# Antibody Fv variants against a helix-hairpin-helix protein

The binder covers a short helix and its neighboring loops on a Streptosporangiales protein, the helix-hairpin-helix DNA-binding motif class 1 domain-containing protein. This surface mixes hydrophobic side chains, exposed backbone and charged residues. Every structure and effect described here comes from computational prediction, not measurement.

Target: MTIHITGKVRDPGVLALPIGSRVVDAITAAGGIKKGADPGPLNLARRLVDGEQIIVGLPPPPGSHPITAPATTNILSLNSATPDQLEQLPGVGEVLAQRIIEYRDTHGGFQSVEQLREVSGIGERKYAEIKDKVSP

Starting Fv: VH: EVQLVQSGAEVKKPGSSVKVSCKASGYTFTDYAMSWVRQAPGQGLEWMGEITIISGKTYYAQKFQGRVTITADESTSTAYMELSSLRSEDTAVYYCARVDILIPVIDYWGQGTLVTVSS VL: NFMLTQPHSVSESPGKTVTISCTRSSGSIEKYGVQWYQQRPGSAPTTVIYRDDIRHSGVPDRFSGSIDSSSNSASLTISGLKTEDEADYYCQSGKPQPPEYVFGGGTKLTVL

Modelled complex:
Amino acid sequence: MTIHITGKVRDPGVLALPIGSRVVDAITAAGGIKKGADPGPLNLARRLVDGEQIIVGLPPPPGSHPITAPATTNILSLNSATPDQLEQLPGVGEVLAQRIIEYRDTHGGFQSVEQLREVSGIGERKYAEIKDKVSP
Amino acid sequence: EVQLVQSGAEVKKPGSSVKVSCKASGYTFTDYAMSWVRQAPGQGLEWMGEITIISGKTYYAQKFQGRVTITADESTSTAYMELSSLRSEDTAVYYCARVDILIPVIDYWGQGTLVTVSS
Amino acid sequence: NFMLTQPHSVSESPGKTVTISCTRSSGSIEKYGVQWYQQRPGSAPTTVIYRDDIRHSGVPDRFSGSIDSSSNSASLTISGLKTEDEADYYCQSGKPQPPEYVFGGGTKLTVL
Repeated sequence: MTIHITGKVRDPGVLALPIGSRVVDAITAAGGIKKGADPGPLNLARRLVDGEQIIVGLPPPPGSHPITAPATTNILSLNSATPDQLEQLPGVGEVLAQRIIEYRDTHGGFQSVEQLREVSGIGERKYAEIKDKVSP
Repeated sequence: EVQLVQSGAEVKKPGSSVKVSCKASGYTFTDYAMSWVRQAPGQGLEWMGEITIISGKTYYAQKFQGRVTITADESTSTAYMELSSLRSEDTAVYYCARVDILIPVIDYWGQGTLVTVSS
Repeated sequence: NFMLTQPHSVSESPGKTVTISCTRSSGSIEKYGVQWYQQRPGSAPTTVIYRDDIRHSGVPDRFSGSIDSSSNSASLTISGLKTEDEADYYCQSGKPQPPEYVFGGGTKLTVL
């Protein structure tokens, strides 16, 4: 069977795997996840379907819940957040969410929460409101 | 705490087989893989093969292909390595080692099992 | 097929810094990564460094790892050397398809 694996894996590409292979076997064949990466919600036990694409580290579908943390705290990752998730922050609309994403893309990700101050439209007051609700 | 407890030392004759067990505790057995590594007296480490527990998929080093069989029993959280057609050169300490399958690295080792092959 | 080459032995005084090299003969060491293991006499190996430079749980921060892509090599550096660091050290690298683990020949570290 043939599948396409991409995203946060060491060796992305098209893989030929035995029929009945599982998601874990595709990740193994792709060399595992990238150093420091979050694999996201993957069912490692799920059997593969011929011709499917697996995207490691795919954000949850729109309207779904983040699954990566205990239910007690909703800390948003600046480096993996979707535009819709960023718009849930106080004082962050569509325009500012896009600016955060543009900053992330041009600087190779956020290395600290303080870098939010470098994003156009985030001043001292807005930073104070969101700094405790996010992490890199 | 993660523990890998292996079966006791064995003395075997040439031409026979040995089966070493590795009982895992302190973690979810099916979330990981188990590798087997051996070390002849005064020598370095040599990888033999690995089983991915949840899929049952096995991988063997080319040197051991055809002589080694690696299995696991999920109900007892135990991995096994069987080496057939033993020779004196197979005298070694045999280690089981847990593998984090997402990053494939060994993170914990068993205590080792000495297998002595002599006539 | 590839090999990992380590020096047979290194020695240094307590409190000093030692570096143990590991050179991969073919295939990119940066792409496939390197792990480091410590084995004290009579004991099983323990994992010290994985994925080039990440310390395993409980490993002191005086242990560090690095990669030099230009020489296709990895290094384990131990600063503030202690007598308890006297052990054999193995590097390990591999490739994913099929999965393969290759160990270096080992380096005996003596703390004088």

HC and LC mark the binder's heavy and light chains, and residues without a prefix belong to the target. Numbering is sequential along each chain. Each round is compared with the reference, the best design so far, beginning with the starting Fv.

## 1. HC K57->I

HC K57->I is strongly favored by the calculation and becomes the reference. In CDR-H2, lysine only grazes P18 and D25, whereas isoleucine rests against P18 and S21. HC I54 and HC S55 gain contact with R22, and HC I101 gains a backbone hydrogen bond to T28, while HC T52 leaves V24. Better packing or the removal of a positive charge near R22 could be responsible.

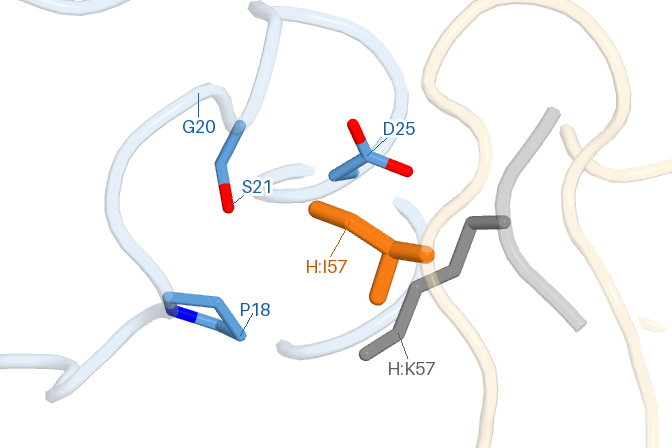
HC K57->I beside P18, G20, S21 and D25, with the old side chain gray, the new one orange and target residues blue. Each close-up shows one of several predicted models, with close polar atoms joined by dashes; the description keeps to bonds found in a majority of the models.

## 2. HC I54->L

The calculation is indifferent to HC I54->L, so the reference stands. Both isomers lie against R22 and A45 from CDR-H2, suggesting that either shape fits, although HC S55 loses its contact with R22 and LC R51 its backbone hydrogen bond to K35.

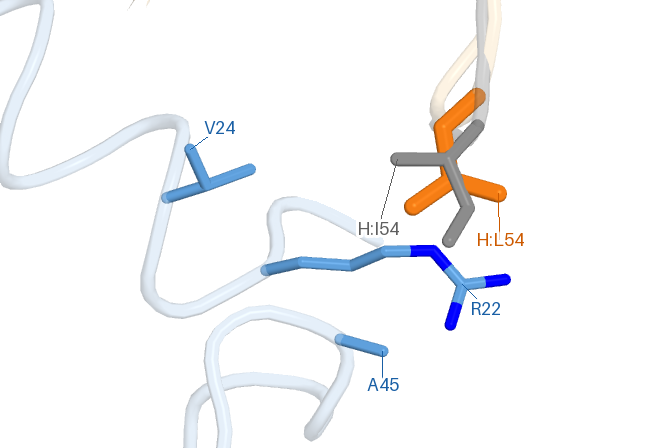
HC I54->L with target R22, V24 and A45.

## 3. HC S55->N / LC P96->G

HC S55->N / LC P96->G is strongly disfavored and is dropped. In the reference, HC S55 hydrogen-bonds to D25 and touches R22, while LC P96 in CDR-L3 covers A29, A30 and G31. The variant cannot be placed reliably on the target, so its contacts are unknown and neither substitution can be singled out.

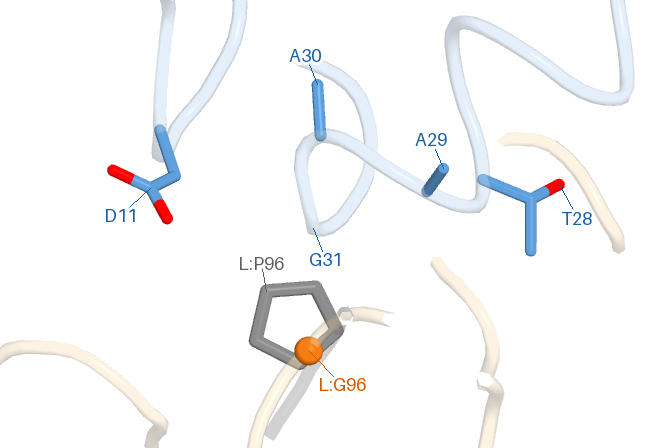
LC P96->G with target D11 and T28 through G31.

## 4. HC I101->V / HC P104->R

The calculation favors HC I101->V / HC P104->R, and both CDR-H3 substitutions enter the reference. Valine keeps the contact with V24 but lacks the backbone hydrogen bond to T28. Arginine lies against T28, where proline also reaches G31 and G32.

Elsewhere, HC T52 regains V24, HC Y59 meets T28, and HC L102 trades I27 for P39, while LC R51 and LC I54 lose contacts with K35. The benefit may come from this redistributed packing, but it belongs to the pair as a whole.

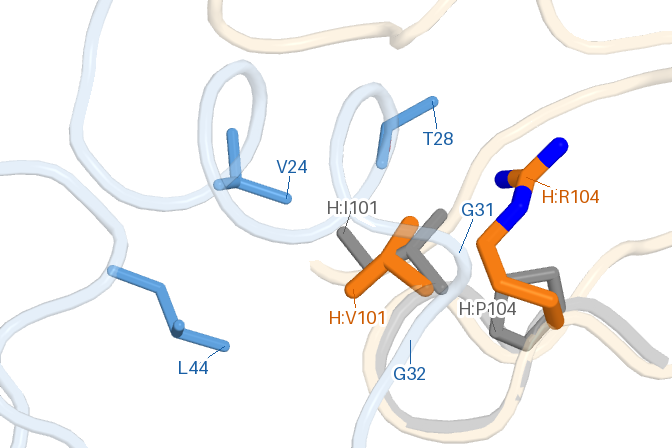
HC I101->V / HC P104->R near target V24, T28, G31 and G32, with the old binder laid onto the new pose.

## 5. HC S55->W / LC Q97->F

HC S55->W / LC Q97->F is heavily disfavored, leaving the reference unchanged. Two hydrogen-bonding side chains go: HC S55, which bonds to D25, and LC Q97 in CDR-L3, which bonds to the A29 backbone and touches L15. No dependable binding arrangement emerges. Lost polar contacts and aromatic bulk are both plausible causes.

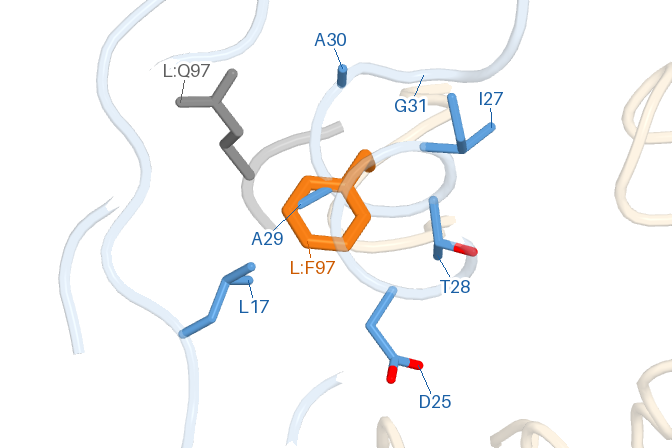
LC Q97->F near target L17, D25, T28 and A29, with the variant laid onto the earlier pose.

## 6. LC K95->G

LC K95->G is favored by the calculation and is carried forward. This CDR-L3 lysine has no consistent target contact, but glycine hydrogen-bonds to R10 through its backbone. The binder shifts: LC K31 and LC Y32 exchange their backbone bonds to R10 for packing against it, LC Y32 loses a hydrogen bond to D11, and LC P98 reaches A29. Glycine's flexibility, or one less positive charge, may let the loop settle beside R10.

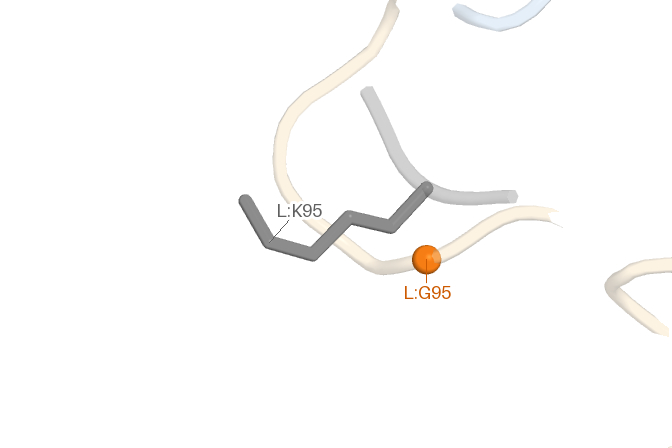
LC K95->G, with no target residue close enough to be drawn.

## 7. HC R104->G / LC P96->T

The calculation strongly disfavors HC R104->G / LC P96->T, and neither is kept. Glycine gives up arginine's packing against T28 and G32. Where proline only brushes R10 and D11, threonine hydrogen-bonds to D11 and contacts A30 and G31. The binder moves, parting HC L102 from P39 and undoing the packing of LC K31 and LC Y32 against R10. The new contacts apparently fail to offset these losses.

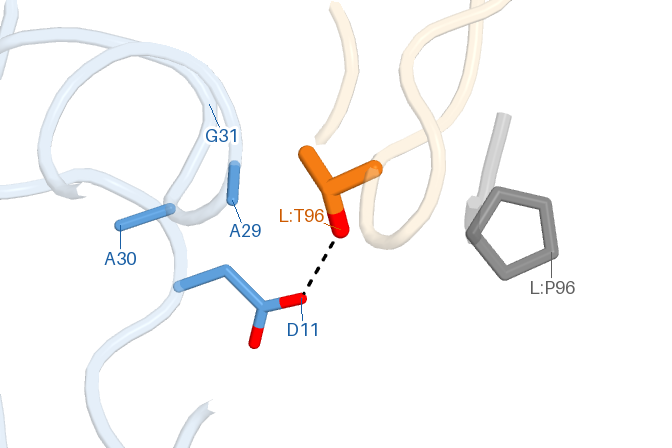
LC P96->T near target D11, A29, A30 and G31, with the old binder laid onto the new pose.

## 8. HC I54->L

On the current reference, HC I54->L is again neutral and is not adopted. Leucine preserves the contacts with R22 and A45. HC L102 loses packing against I33 and P39, with no evident cost.

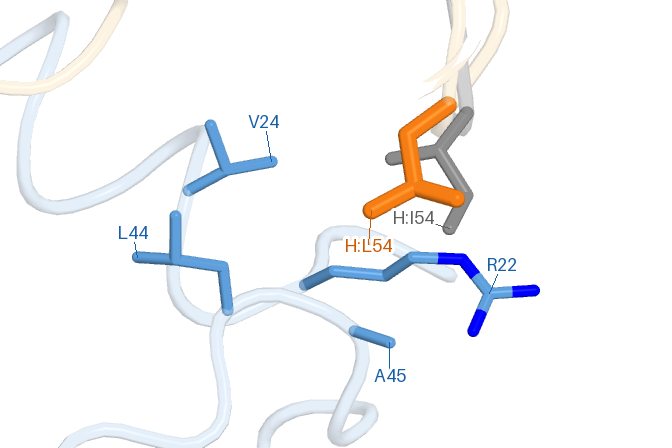
HC I54->L with target R22, V24, L44 and A45.

## 9. LC D53->E

LC D53->E is neither favored nor disfavored, so aspartate stays. Either acid forms a salt bridge from CDR-L2 to K35, whose flexible side chain probably accommodates the difference in length.

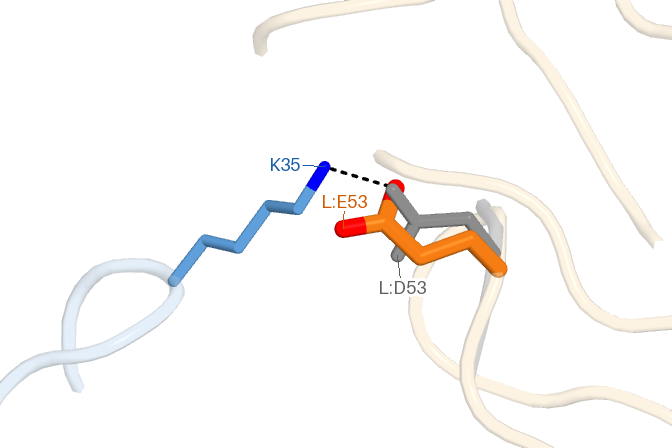
LC D53->E with target K35.

## 10. LC K31->V / LC R51->Y

LC K31->V / LC R51->Y is disfavored by the calculation and is set aside. Valine in CDR-L1 loses the salt bridge to D11 and scarcely reaches R10. Tyrosine in CDR-L2 keeps arginine's hydrogen bonds with I33 and K35, loses the one to the K34 backbone and adds one to R10. LC G95 also loses its bond to R10. The missing salt bridge is a plausible cost, although it is not tested alone.

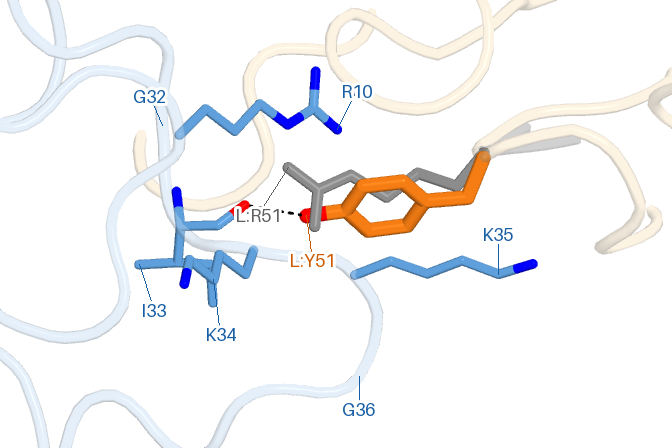
LC R51->Y with target R10 and G32 through G36.

## 11. HC I57->S

HC I57->S makes little difference to the calculation, and isoleucine remains. Serine replaces packing against P18 and D25 with a hydrogen bond to D25, while HC I54 loses R22. Since a small polar residue does about as well here, the gain in round 1 likely owes more to removing lysine than to adding hydrophobic surface.

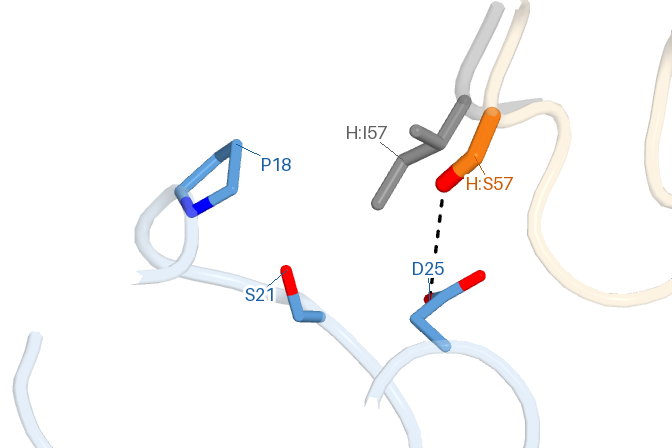
HC I57->S with target P18, S21 and D25.

## 12. HC L102->I

HC L102->I comes out level with the reference, which stays. Both residues pair backbone to backbone with I33 and nestle against I33, P39 and L44. This hydrophobic patch seems to accept either branching pattern.

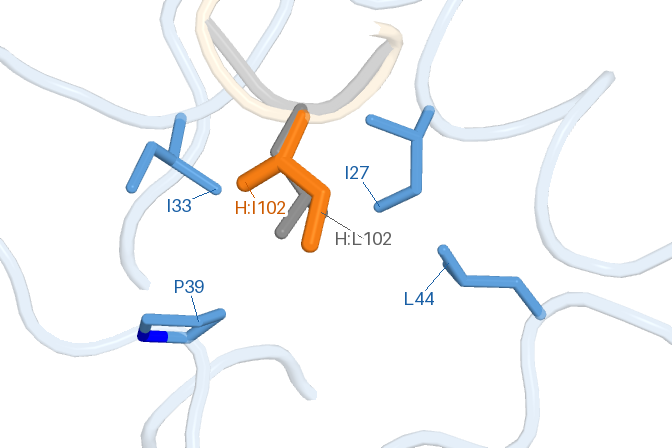
HC L102->I with target I27, I33, P39 and L44.

## 13. LC D52->S

The calculation shows no clear preference for LC D52->S, and it is not retained. Aspartate in CDR-L2 forms a salt bridge with K35, while serine makes no lasting target contact. Neighboring LC D53 also pairs with K35, which may make this acid dispensable.

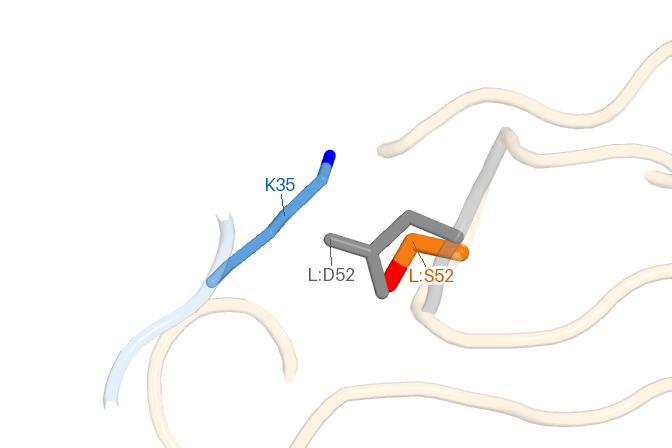
LC D52->S with target K35.

## 14. HC L102->F / LC P96->N

The calculation disfavors HC L102->F / LC P96->N, so the reference holds. Phenylalanine keeps leucine's backbone bond to I33 and its packing partners, and asparagine, like proline, only skims R10 and D11. The contacts do not explain the decline.

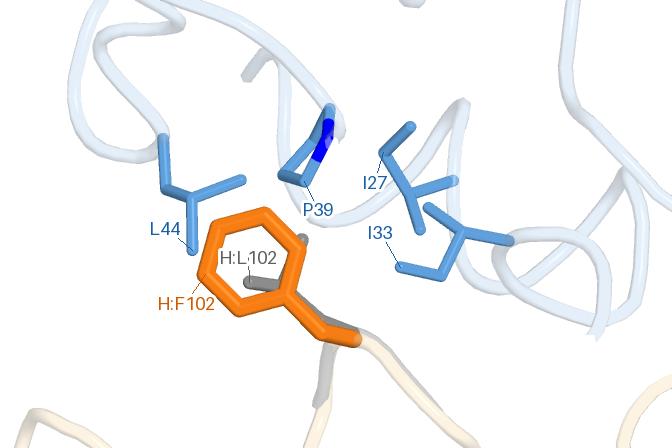
HC L102->F with target I27, I33, P39 and L44.

## 15. HC R104->H / LC P99->Q

HC R104->H / LC P99->Q is strongly disfavored and is discarded. Histidine keeps T28 but loses G32. Glutamine in CDR-L3 retains proline's contact with T28, adding A29 and a hydrogen bond to the D25 backbone. Meanwhile, HC T52 moves from V24 to D25, HC Y59 leaves T28, and HC L102 loses its packing against I33. Disturbed heavy-chain packing may outweigh the additions, with either substitution a possible cause.

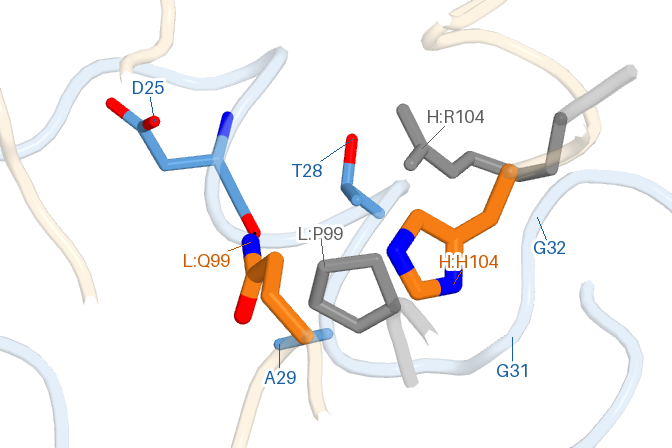
HC R104->H / LC P99->Q with target D25, T28, A29, G31 and G32.

## The resulting design and what the target wants

The best design is the reference from round 6, carrying HC K57->I / HC I101->V / HC P104->R / LC K95->G. The calculation strongly favors it over the start, and its interface is predicted with confidence.

Final Fv: VH: EVQLVQSGAEVKKPGSSVKVSCKASGYTFTDYAMSWVRQAPGQGLEWMGEITIISGITYYAQKFQGRVTITADESTSTAYMELSSLRSEDTAVYYCARVDVLIRVIDYWGQGTLVTVSS VL: NFMLTQPHSVSESPGKTVTISCTRSSGSIEKYGVQWYQQRPGSAPTTVIYRDDIRHSGVPDRFSGSIDSSSNSASLTISGLKTEDEADYYCQSGGPQPPEYVFGGGTKLTVL

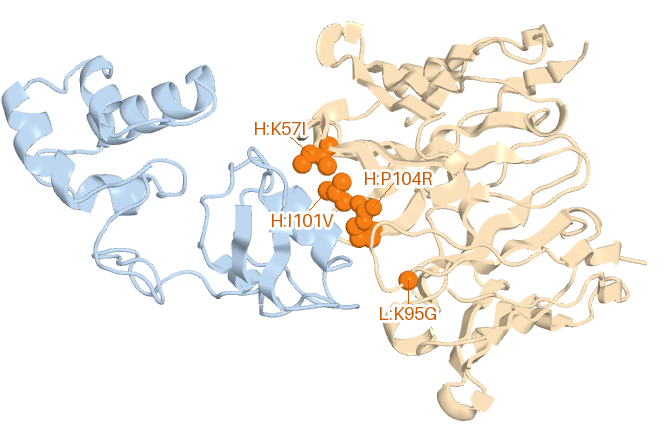
The final complex, with the target pale blue, the binder pale orange and side chains that differ from the start as orange spheres.

The predictions favor aliphatic side chains on the target's hydrophobic patches: HC V101 against V24, HC I103 against I33, and leucine or isoleucine at HC 54 and HC 102, the latter also bonding to the I33 backbone. Near D25, they favor retaining the small, hydrogen-bonding HC S55, with isoleucine or serine at HC 57. HC R104 covers T28 and G32, though all evidence for it comes from paired substitutions.

On the light chain, the preferred design matches charges, with LC K31 opposite D11 and an acid at LC 53 opposite K35, where a second acid appears optional. LC R51 hydrogen-bonds to the exposed backbone of I33 and K34, and LC G95 offers its own backbone to R10.

The predictions argue most directly against lysine at HC 57 and LC 95. With less certainty, because these changes occur only in pairs, they also discourage enlarging HC S55, placing an aromatic residue at HC 102, and replacing HC R104, LC K31, LC R51, LC P96, LC Q97 or LC P99.